Q: The target is an archaeal DUF192 domain-containing protein, or possibly one domain of it, with this sequence: MLENITTKRAVADEVTVCKSRWCQARGLMFTCKNEKSALIFEFGGERQVSLHMFFVFYAIDVIFMDKNKRVVDLKNNFRPFTAYSSGKKAKFVAEVAAGLAGKSRTKIGDRMSF

The starting design is a 76-residue minibinder: SKELKEAELKFYKLMKELVEKDPEKAKELFKPILETAFGKDIFKKLKTQEEAQKFMMDFANDMIEDTEEQLKKLNQ

Structure prediction before any mutation:
Amino acid sequence: MLENITTKRAVADEVTVCKSRWCQARGLMFTCKNEKSALIFEFGGERQVSLHMFFVFYAIDVIFMDKNKRVVDLKNNFRPFTAYSSGKKAKFVAEVAAGLAGKSRTKIGDRMSF
Amino acid sequence: SKELKEAELKFYKLMKELVEKDPEKAKELFKPILETAFGKDIFKKLKTQEEAQKFMMDFANDMIEDTEEQLKKLNQ
Repeated sequence: MLENITTKRAVADEVTVCKSRWCQARGLMFTCKNEKSALIFEFGGERQVSLHMFFVFYAIDVIFMDKNKRVVDLKNNFRPFTAYSSGKKAKFVAEVAAGLAGKSRTKIGDRMSF
Repeated sequence: SKELKEAELKFYKLMKELVEKDPEKAKELFKPILETAFGKDIFKKLKTQEEAQKFMMDFANDMIEDTEEQLKKLNQ
């Protein structure tokens, strides 16, 4: 479960952690929307992260977290066929269905659990 | 879904063809996809066009193999 500890709200019921380079490159390309799950990229360390939405056919929310699972950046309603680069370094990046960051009241500085 | 996996397989095969025919155009089109996993400086670390082409070919071949395996399981 991806949970916002600060707000005490669940963000997504199921978590898939994506550690391999190929899993991170594929991301959510060619998948169906799933409102129950989070895809979480785990990098080797904190780094700047660039994301794309090519061949992702639904909007998502993106939660960028440092090594302590604190939210350092947030991209709500990230649309198909666009790109986004965070100016903050992240160790974890959670991709969830659009609206779930808002529903869980997730904000920069919040502590996440998964 | 089977249909999305078939589309994914077709995309990687087209990527492979583009890398063979026009590696500079392939590099520009696939840069955002590869930068998420490998960092924004991945093509700076690949000093020659041959290194960049081999990297992209290796990526495409790996993704084709994985996607074909997933399709085989869906057809069982």

Where does it sit?

A: On a site built from helix (target Arg21, Trp22, Gln24, Ala25, Arg26), strands (Phe41, Ser50, His52) and loops (including Met29, Phe30, Arg47, Phe54, Phe55). The binder's first helix lies against Phe30, its second runs from Phe54 to Arg21, and its third covers Trp22 and Arg26. All structures and binding effects here are computational predictions, not experimental measurements. Each variant makes swaps in the incumbent, the best binder so far, and is compared with it.

Q: The first variant combines K40H and F59L. Loop residue Lys40 grazes target Gln48, and Phe59, in helix 3, rests on target Trp22 and Ala25. What happens?

A: It is predicted to bind more weakly, so the starting design stays. His40 has no stable contact, and Leu59 keeps Trp22 but loses Ala25. A smaller side chain may fill that space less well, though either swap could be responsible.

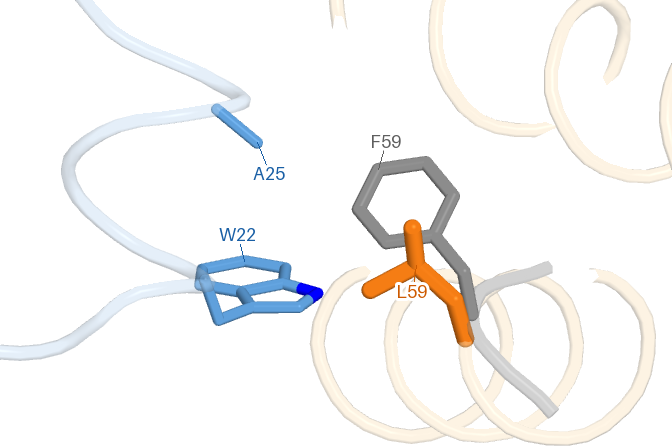
F59L beside target Trp22 and Ala25, with the old side chain gray, the new one orange and target residues blue. Dashes in these pictures mark polar contacts in a single prediction; only those that persist from model to model count as bonds in the text.

Q: What about L34F with D62E? Leu34, in helix 2, has no lasting target contact, and Asp62, in helix 3, only brushes target Trp22.

A: Predicted binding is stronger, and this becomes the incumbent. Phe34 and Glu62 both lie against Trp22, as binder Phe55 now does too. Covering more of that large indole ring probably helps, but the credit belongs to the pair.

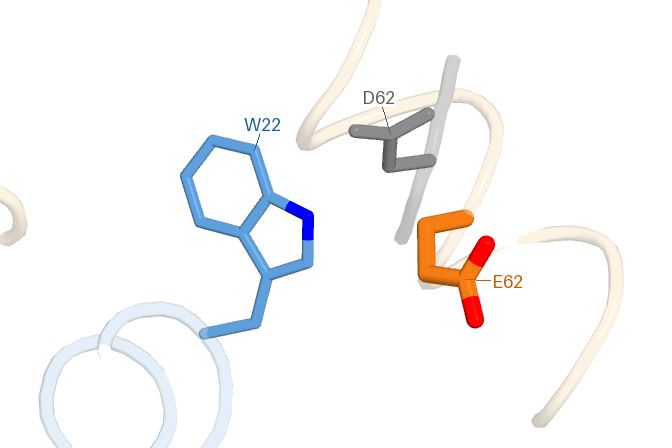
D62E next to target Trp22.

Q: Gln70, in helix 3, just reaches target Arg26. How does Q70K fare?

A: It is predicted to be neutral and is not kept. Lys70 puts a positive charge near the positive Arg26, at no apparent cost, perhaps because a flexible lysine can turn toward solvent.

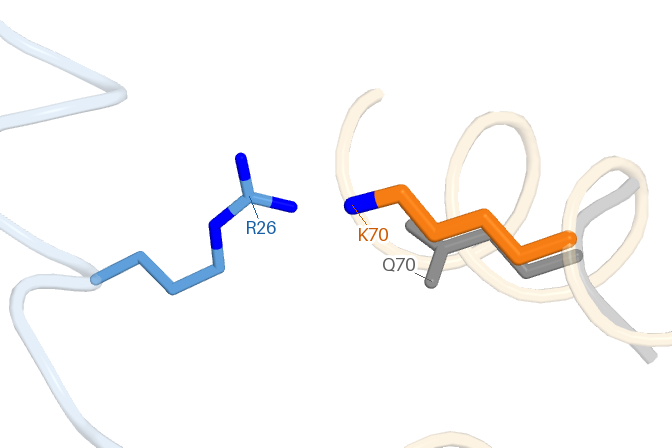
Q70K near target Arg26.

Q: And E62D with T67A, both in helix 3? Glu62 leans on target Trp22, while Thr67 makes no regular contact.

A: Predicted binding is about the same, and the incumbent stands. Asp62 still touches Trp22 and adds a hydrogen bond to it, while Ala67 stays clear of the target. Either acid seems workable at 62, unless the swaps offset each other.

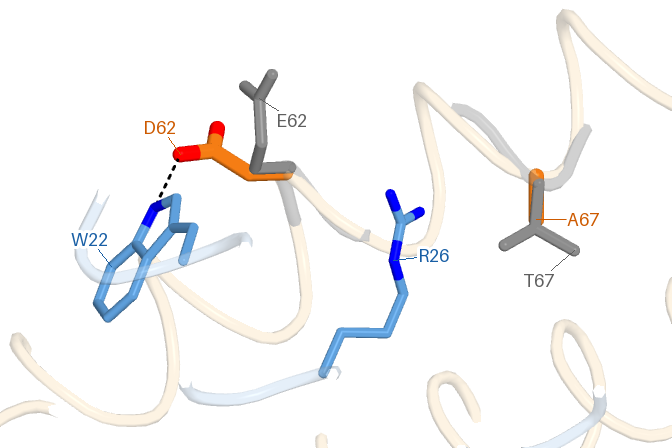
E62D and T67A, with target Trp22 and Arg26.

Q: Met63, in helix 3, lies along target Arg26. What does M63Y do?

A: The calculation disfavors it. Tyr63 contacts Trp22 and Arg26 and hydrogen-bonds to the target backbone at Trp22 and Cys23, but binder Asp66 loses its salt bridge to Arg26. The rigid ring may disturb more than its new bonds repay.

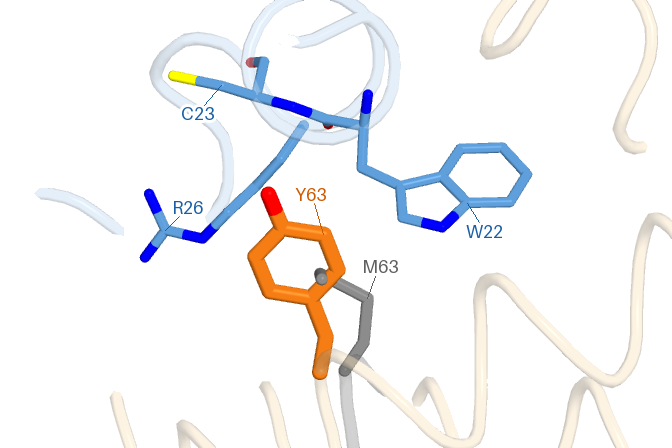
M63Y among target Trp22, Cys23 and Arg26.

Q: Phe34 sits against target Trp22. What about F34E?

A: Predicted binding is much weaker. The variant has no reliable placement on the target, so its contacts cannot be read. A charge in this hydrophobic spot would plausibly be costly to bury, and might also unsettle the binder's own fold.

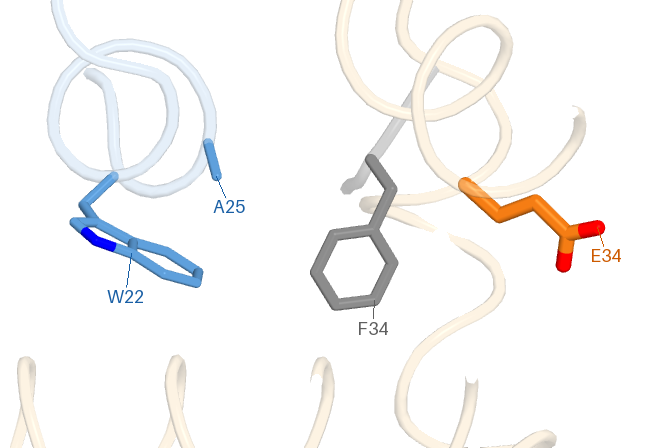
F34E with target Trp22 and Ala25.

Q: Glu35, in helix 2, makes a backbone hydrogen bond with target Arg47. How does E35G compare?

A: It is predicted to be deleterious. Gly35 only skims Arg47 and Ser50, and the bond is gone, although binder Thr36 gains target Leu51. Glycine's flexibility probably loosens the helix that holds the backbone in position.

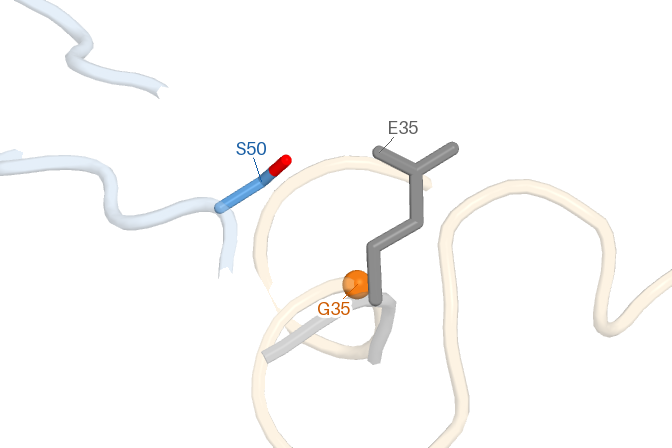
E35G beside target Ser50.

Q: Take E8D with P32E. Glu8, in helix 1, forms a salt bridge with target Arg26 and touches Phe30. Pro32, in helix 2, rests on target His52 and Phe54.

A: The pair is strongly disfavored by the calculation, and no convincing bound arrangement emerges. Aspartate may be too short to serve both of Glu8's partners, and glutamate may suit Pro32's aromatic neighbors poorly. Their effects cannot be separated.

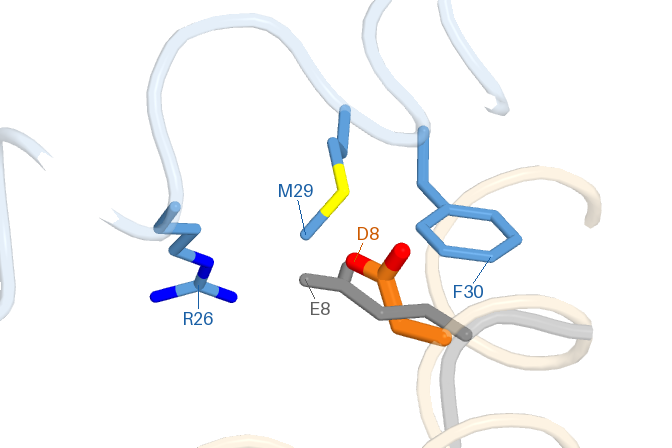
E8D, with the variant laid onto the earlier design's pose, near target Arg26, Met29 and Phe30.

Q: Phe11, in helix 1, nestles against the target's Phe30 and Phe55. What comes of F11R?

A: This variant is predicted to bind far more weakly. Arg11 keeps Phe30 but not target Phe55, and binder Leu4 loses target Phe30, Thr31 and Phe57. Binder Tyr12 and Leu29 pick up contacts, suggesting a shifted fit. A charged group is probably a poor substitute for a ring in this aromatic patch.

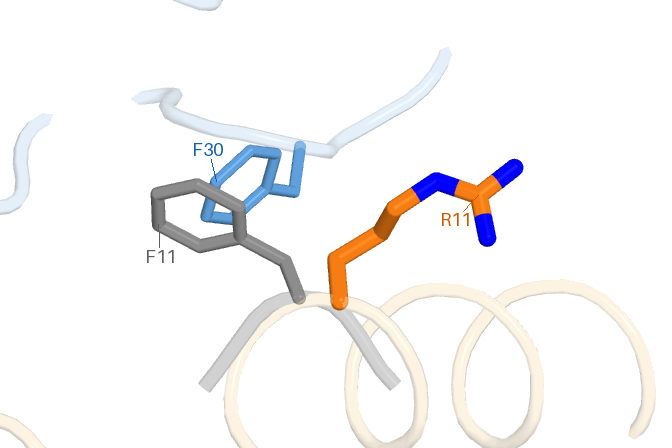
F11R at target Phe30, with the old binder laid onto the new pose.

Q: Phe38, in helix 2, covers target Arg21 and Trp22. What about F38V?

A: Predicted binding is weaker. Val38 loses both and barely reaches Arg47. A short, branched side chain seems unable to replace a flat ring lying against arginine and indole.

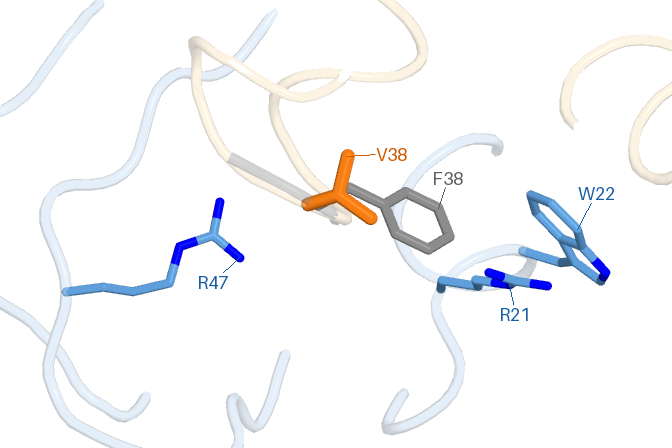
F38V with target Arg21, Trp22 and Arg47.

Q: The binder's own Phe55, in helix 3, touches target Trp22. How does F55A do?

A: It is disfavored by the calculation. Ala55 makes no persistent contact, and binder Ile33 trades target Ala25 and Met29 for His52. A lone methyl group likely leaves a gap beside Trp22 and lets neighbors shift.

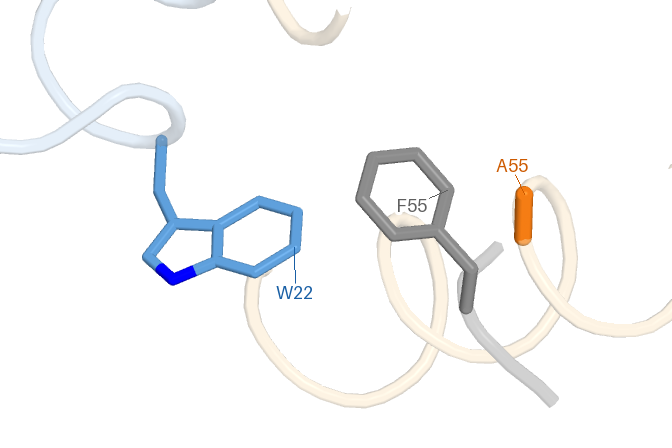
Binder swap F55A near target Trp22.

Q: Glu8 pairs with target Arg26 and leans on Phe30. What does E8I do?

A: It is predicted to be strongly deleterious, with no dependable bound structure. Isoleucine could offer Phe30 a nonpolar surface, but it cannot form a salt bridge. Alongside the variant containing E8D, this suggests that position 8 needs both glutamate's charge and its reach.

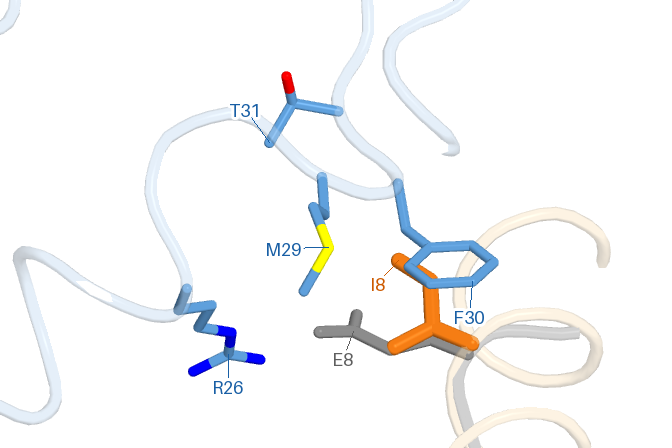
E8I, with the variant laid onto the earlier design's pose, near target Arg26, Met29, Phe30 and Thr31.

Q: Phe59 rests on target Trp22 and Ala25. And F59Y?

A: The variant is predicted to bind more weakly. Tyr59 touches the same residues, so the contacts don't explain the difference. Possibly the added hydroxyl is awkward to accommodate in a snug, nonpolar space.

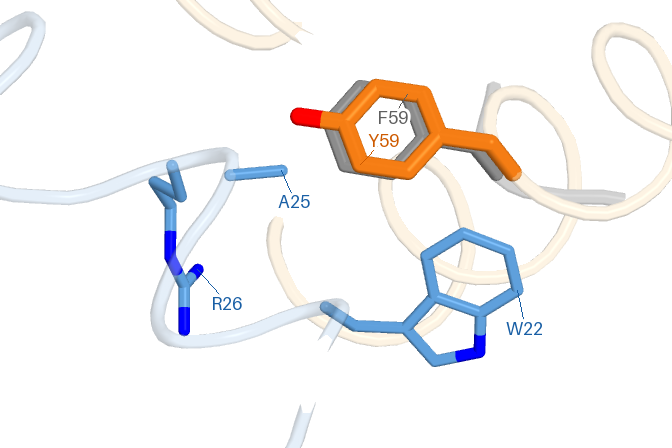
F59Y with target Trp22, Ala25 and Arg26.

Q: What about F55L, where the binder's ring meets target Trp22?

A: The calculation favors it, and it becomes the incumbent, carrying L34F and D62E along. Leu55 keeps the Trp22 contact, and binder Asp58 now settles against that ring too. Leucine may supply the bulk that alanine lacks while leaving neighbors more room than phenylalanine does.

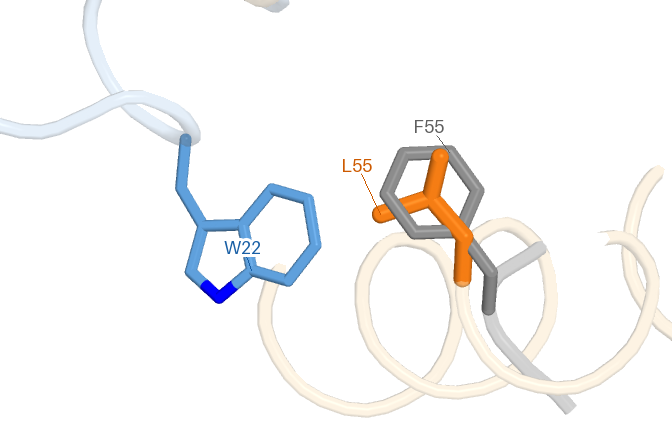
Binder swap F55L against target Trp22.

Q: With Leu55 in place, Phe59 still contacts target Trp22 and Ala25. How does F59L fare alone?

A: Predicted binding is weaker. Leu59 touches Arg21, Trp22 and Ala25, but binder Ile33 loses target Ala25 and Met29, and Leu4 loses target Phe57. Phenylalanine's shape may keep the surrounding helices seated, which would also fit the earlier result with K40H.

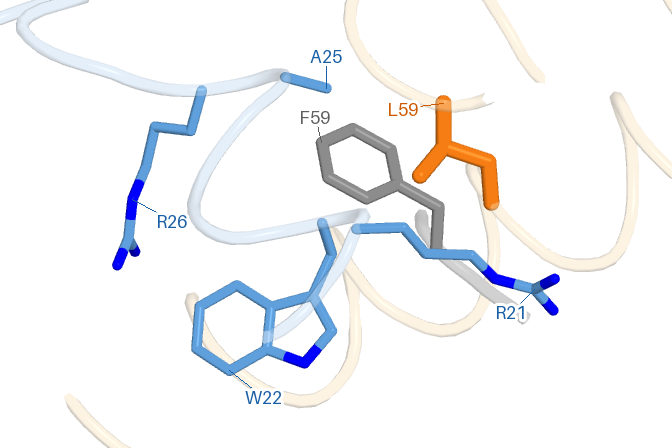
F59L among target Arg21, Trp22, Ala25 and Arg26.

Q: Phe11 lies between the target's Phe30 and Phe55. What happens with F11K?

A: It is heavily disfavored by the calculation. Like arginine, Lys11 retains only Phe30. Binder Ala7 also loses Phe30, though Tyr12 gains it. Both results suggest that a flexible, charged chain cannot bridge the target's rings as phenylalanine does.

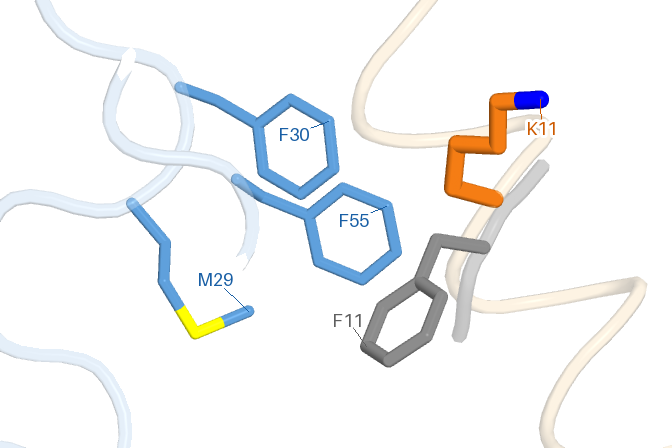
F11K with target Met29, Phe30 and Phe55.

Q: And F38I, replacing the ring that lies on target Arg21 and Trp22?

A: That is predicted to be deleterious. Ile38 only grazes Arg21 and Arg47, and binder Asp58 loses Trp22, although Phe34, whose contact had lapsed, regains it. As with valine, being hydrophobic seems insufficient without the ring's reach and flat face.

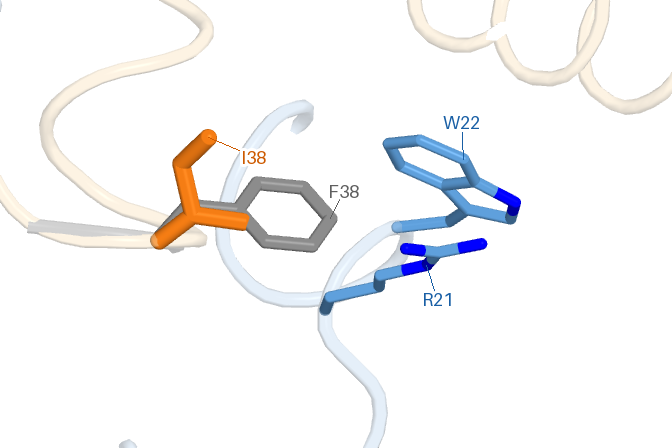
F38I near target Arg21 and Trp22.

Q: Gln70 still only brushes target Arg26. What does Q70K do in the incumbent that carries Leu55?

A: This variant is predicted to bind more tightly and takes over as incumbent. Lys70 again sits near Arg26, as binder Lys5 now does, and Glu8 re-forms its salt bridge with that arginine. Neighboring like charges don't explain a gain, so any benefit may be indirect, through Glu8. Since the same swap was neutral earlier, it is a doubtful basis for a rule.

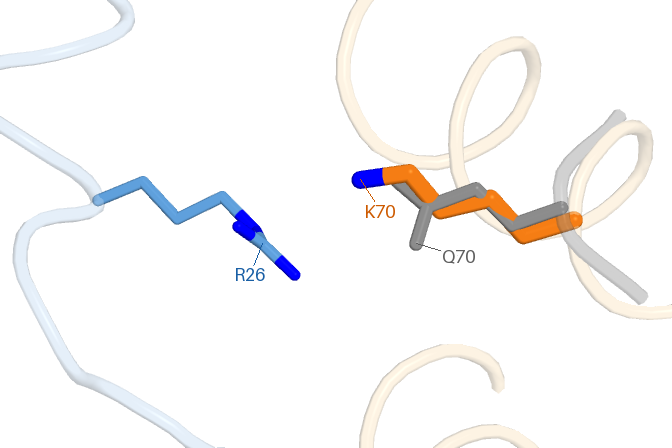
Q70K beside target Arg26.

Q: What about F59I, where Phe59 meets target Trp22 and Ala25?

A: Predicted binding is far weaker, and the incumbent is unchanged. Ile59 touches Arg21 and Trp22 but not Ala25, while binder Phe38 loses Trp22 and Ala7 loses target Phe30. Branching next to the backbone may distort a space that leucine and tyrosine also fit less well than phenylalanine.

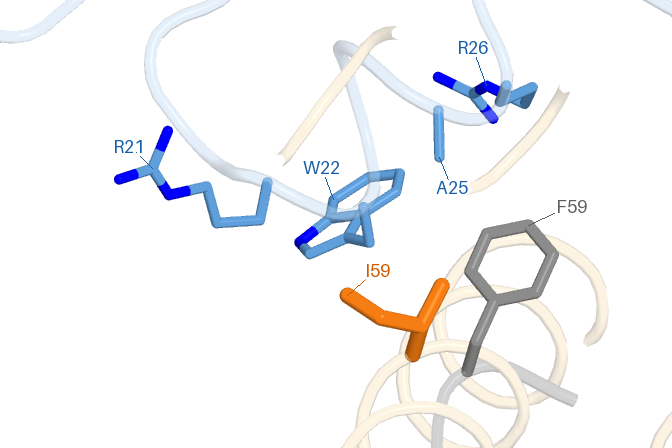
F59I with target Arg21, Trp22, Ala25 and Arg26.

Q: Which design is best overall?

A: The one carrying L34F, F55L, D62E and Q70K. It is predicted to bind much more tightly than the start, and its interface is modelled with confidence. Its sequence is: SKELKEAELKFYKLMKELVEKDPEKAKELFKPIFETAFGKDIFKKLKTQEEAQKLMMDFANEMIEDTEEKLKKLNQ

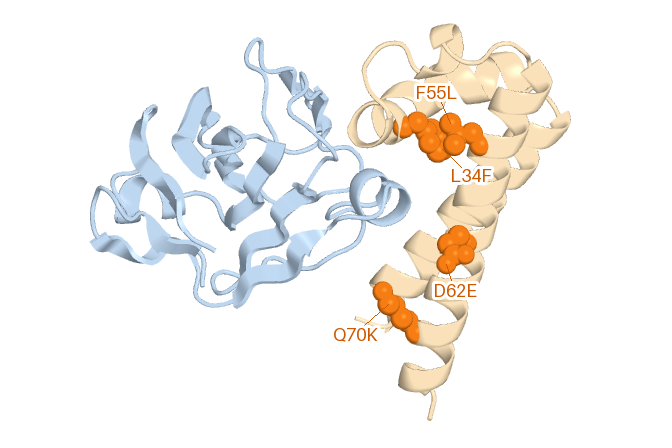
The whole final complex, with the target pale blue, the binder pale orange and side chains that differ from the start as orange spheres.

Q: What does this target want from a binder?

A: The predictions favor close, well-shaped packing around target Trp22: phenylalanine at binder positions 38 and 59, leucine at 55, and Asp58 and Glu62 alongside, though aspartate seems acceptable at 62. Phenylalanine at 34 is favored over glutamate, even without a steady target contact in the final model.

In helix 1, they favor Phe11 against the target's Phe30 and Phe55, and Glu8 paired with target Arg26. Leu4 and Ala7 also cover Phe30, but are not varied. Helix 2 contributes nonpolar contacts through Pro32, Ile33 and Ala37, while Glu35 and Thr36 make backbone hydrogen bonds with target Arg47. Near Arg26, methionine is preferred to tyrosine at 63, and lysine at 70 is favored in only one background.

The largest predicted losses come with positive charge at 11, glutamate at 34, isoleucine at 8 or 59, and E8D combined with P32E. The calculations also advise against glycine at 35, valine or isoleucine at 38, alanine at 55, and leucine or tyrosine at 59.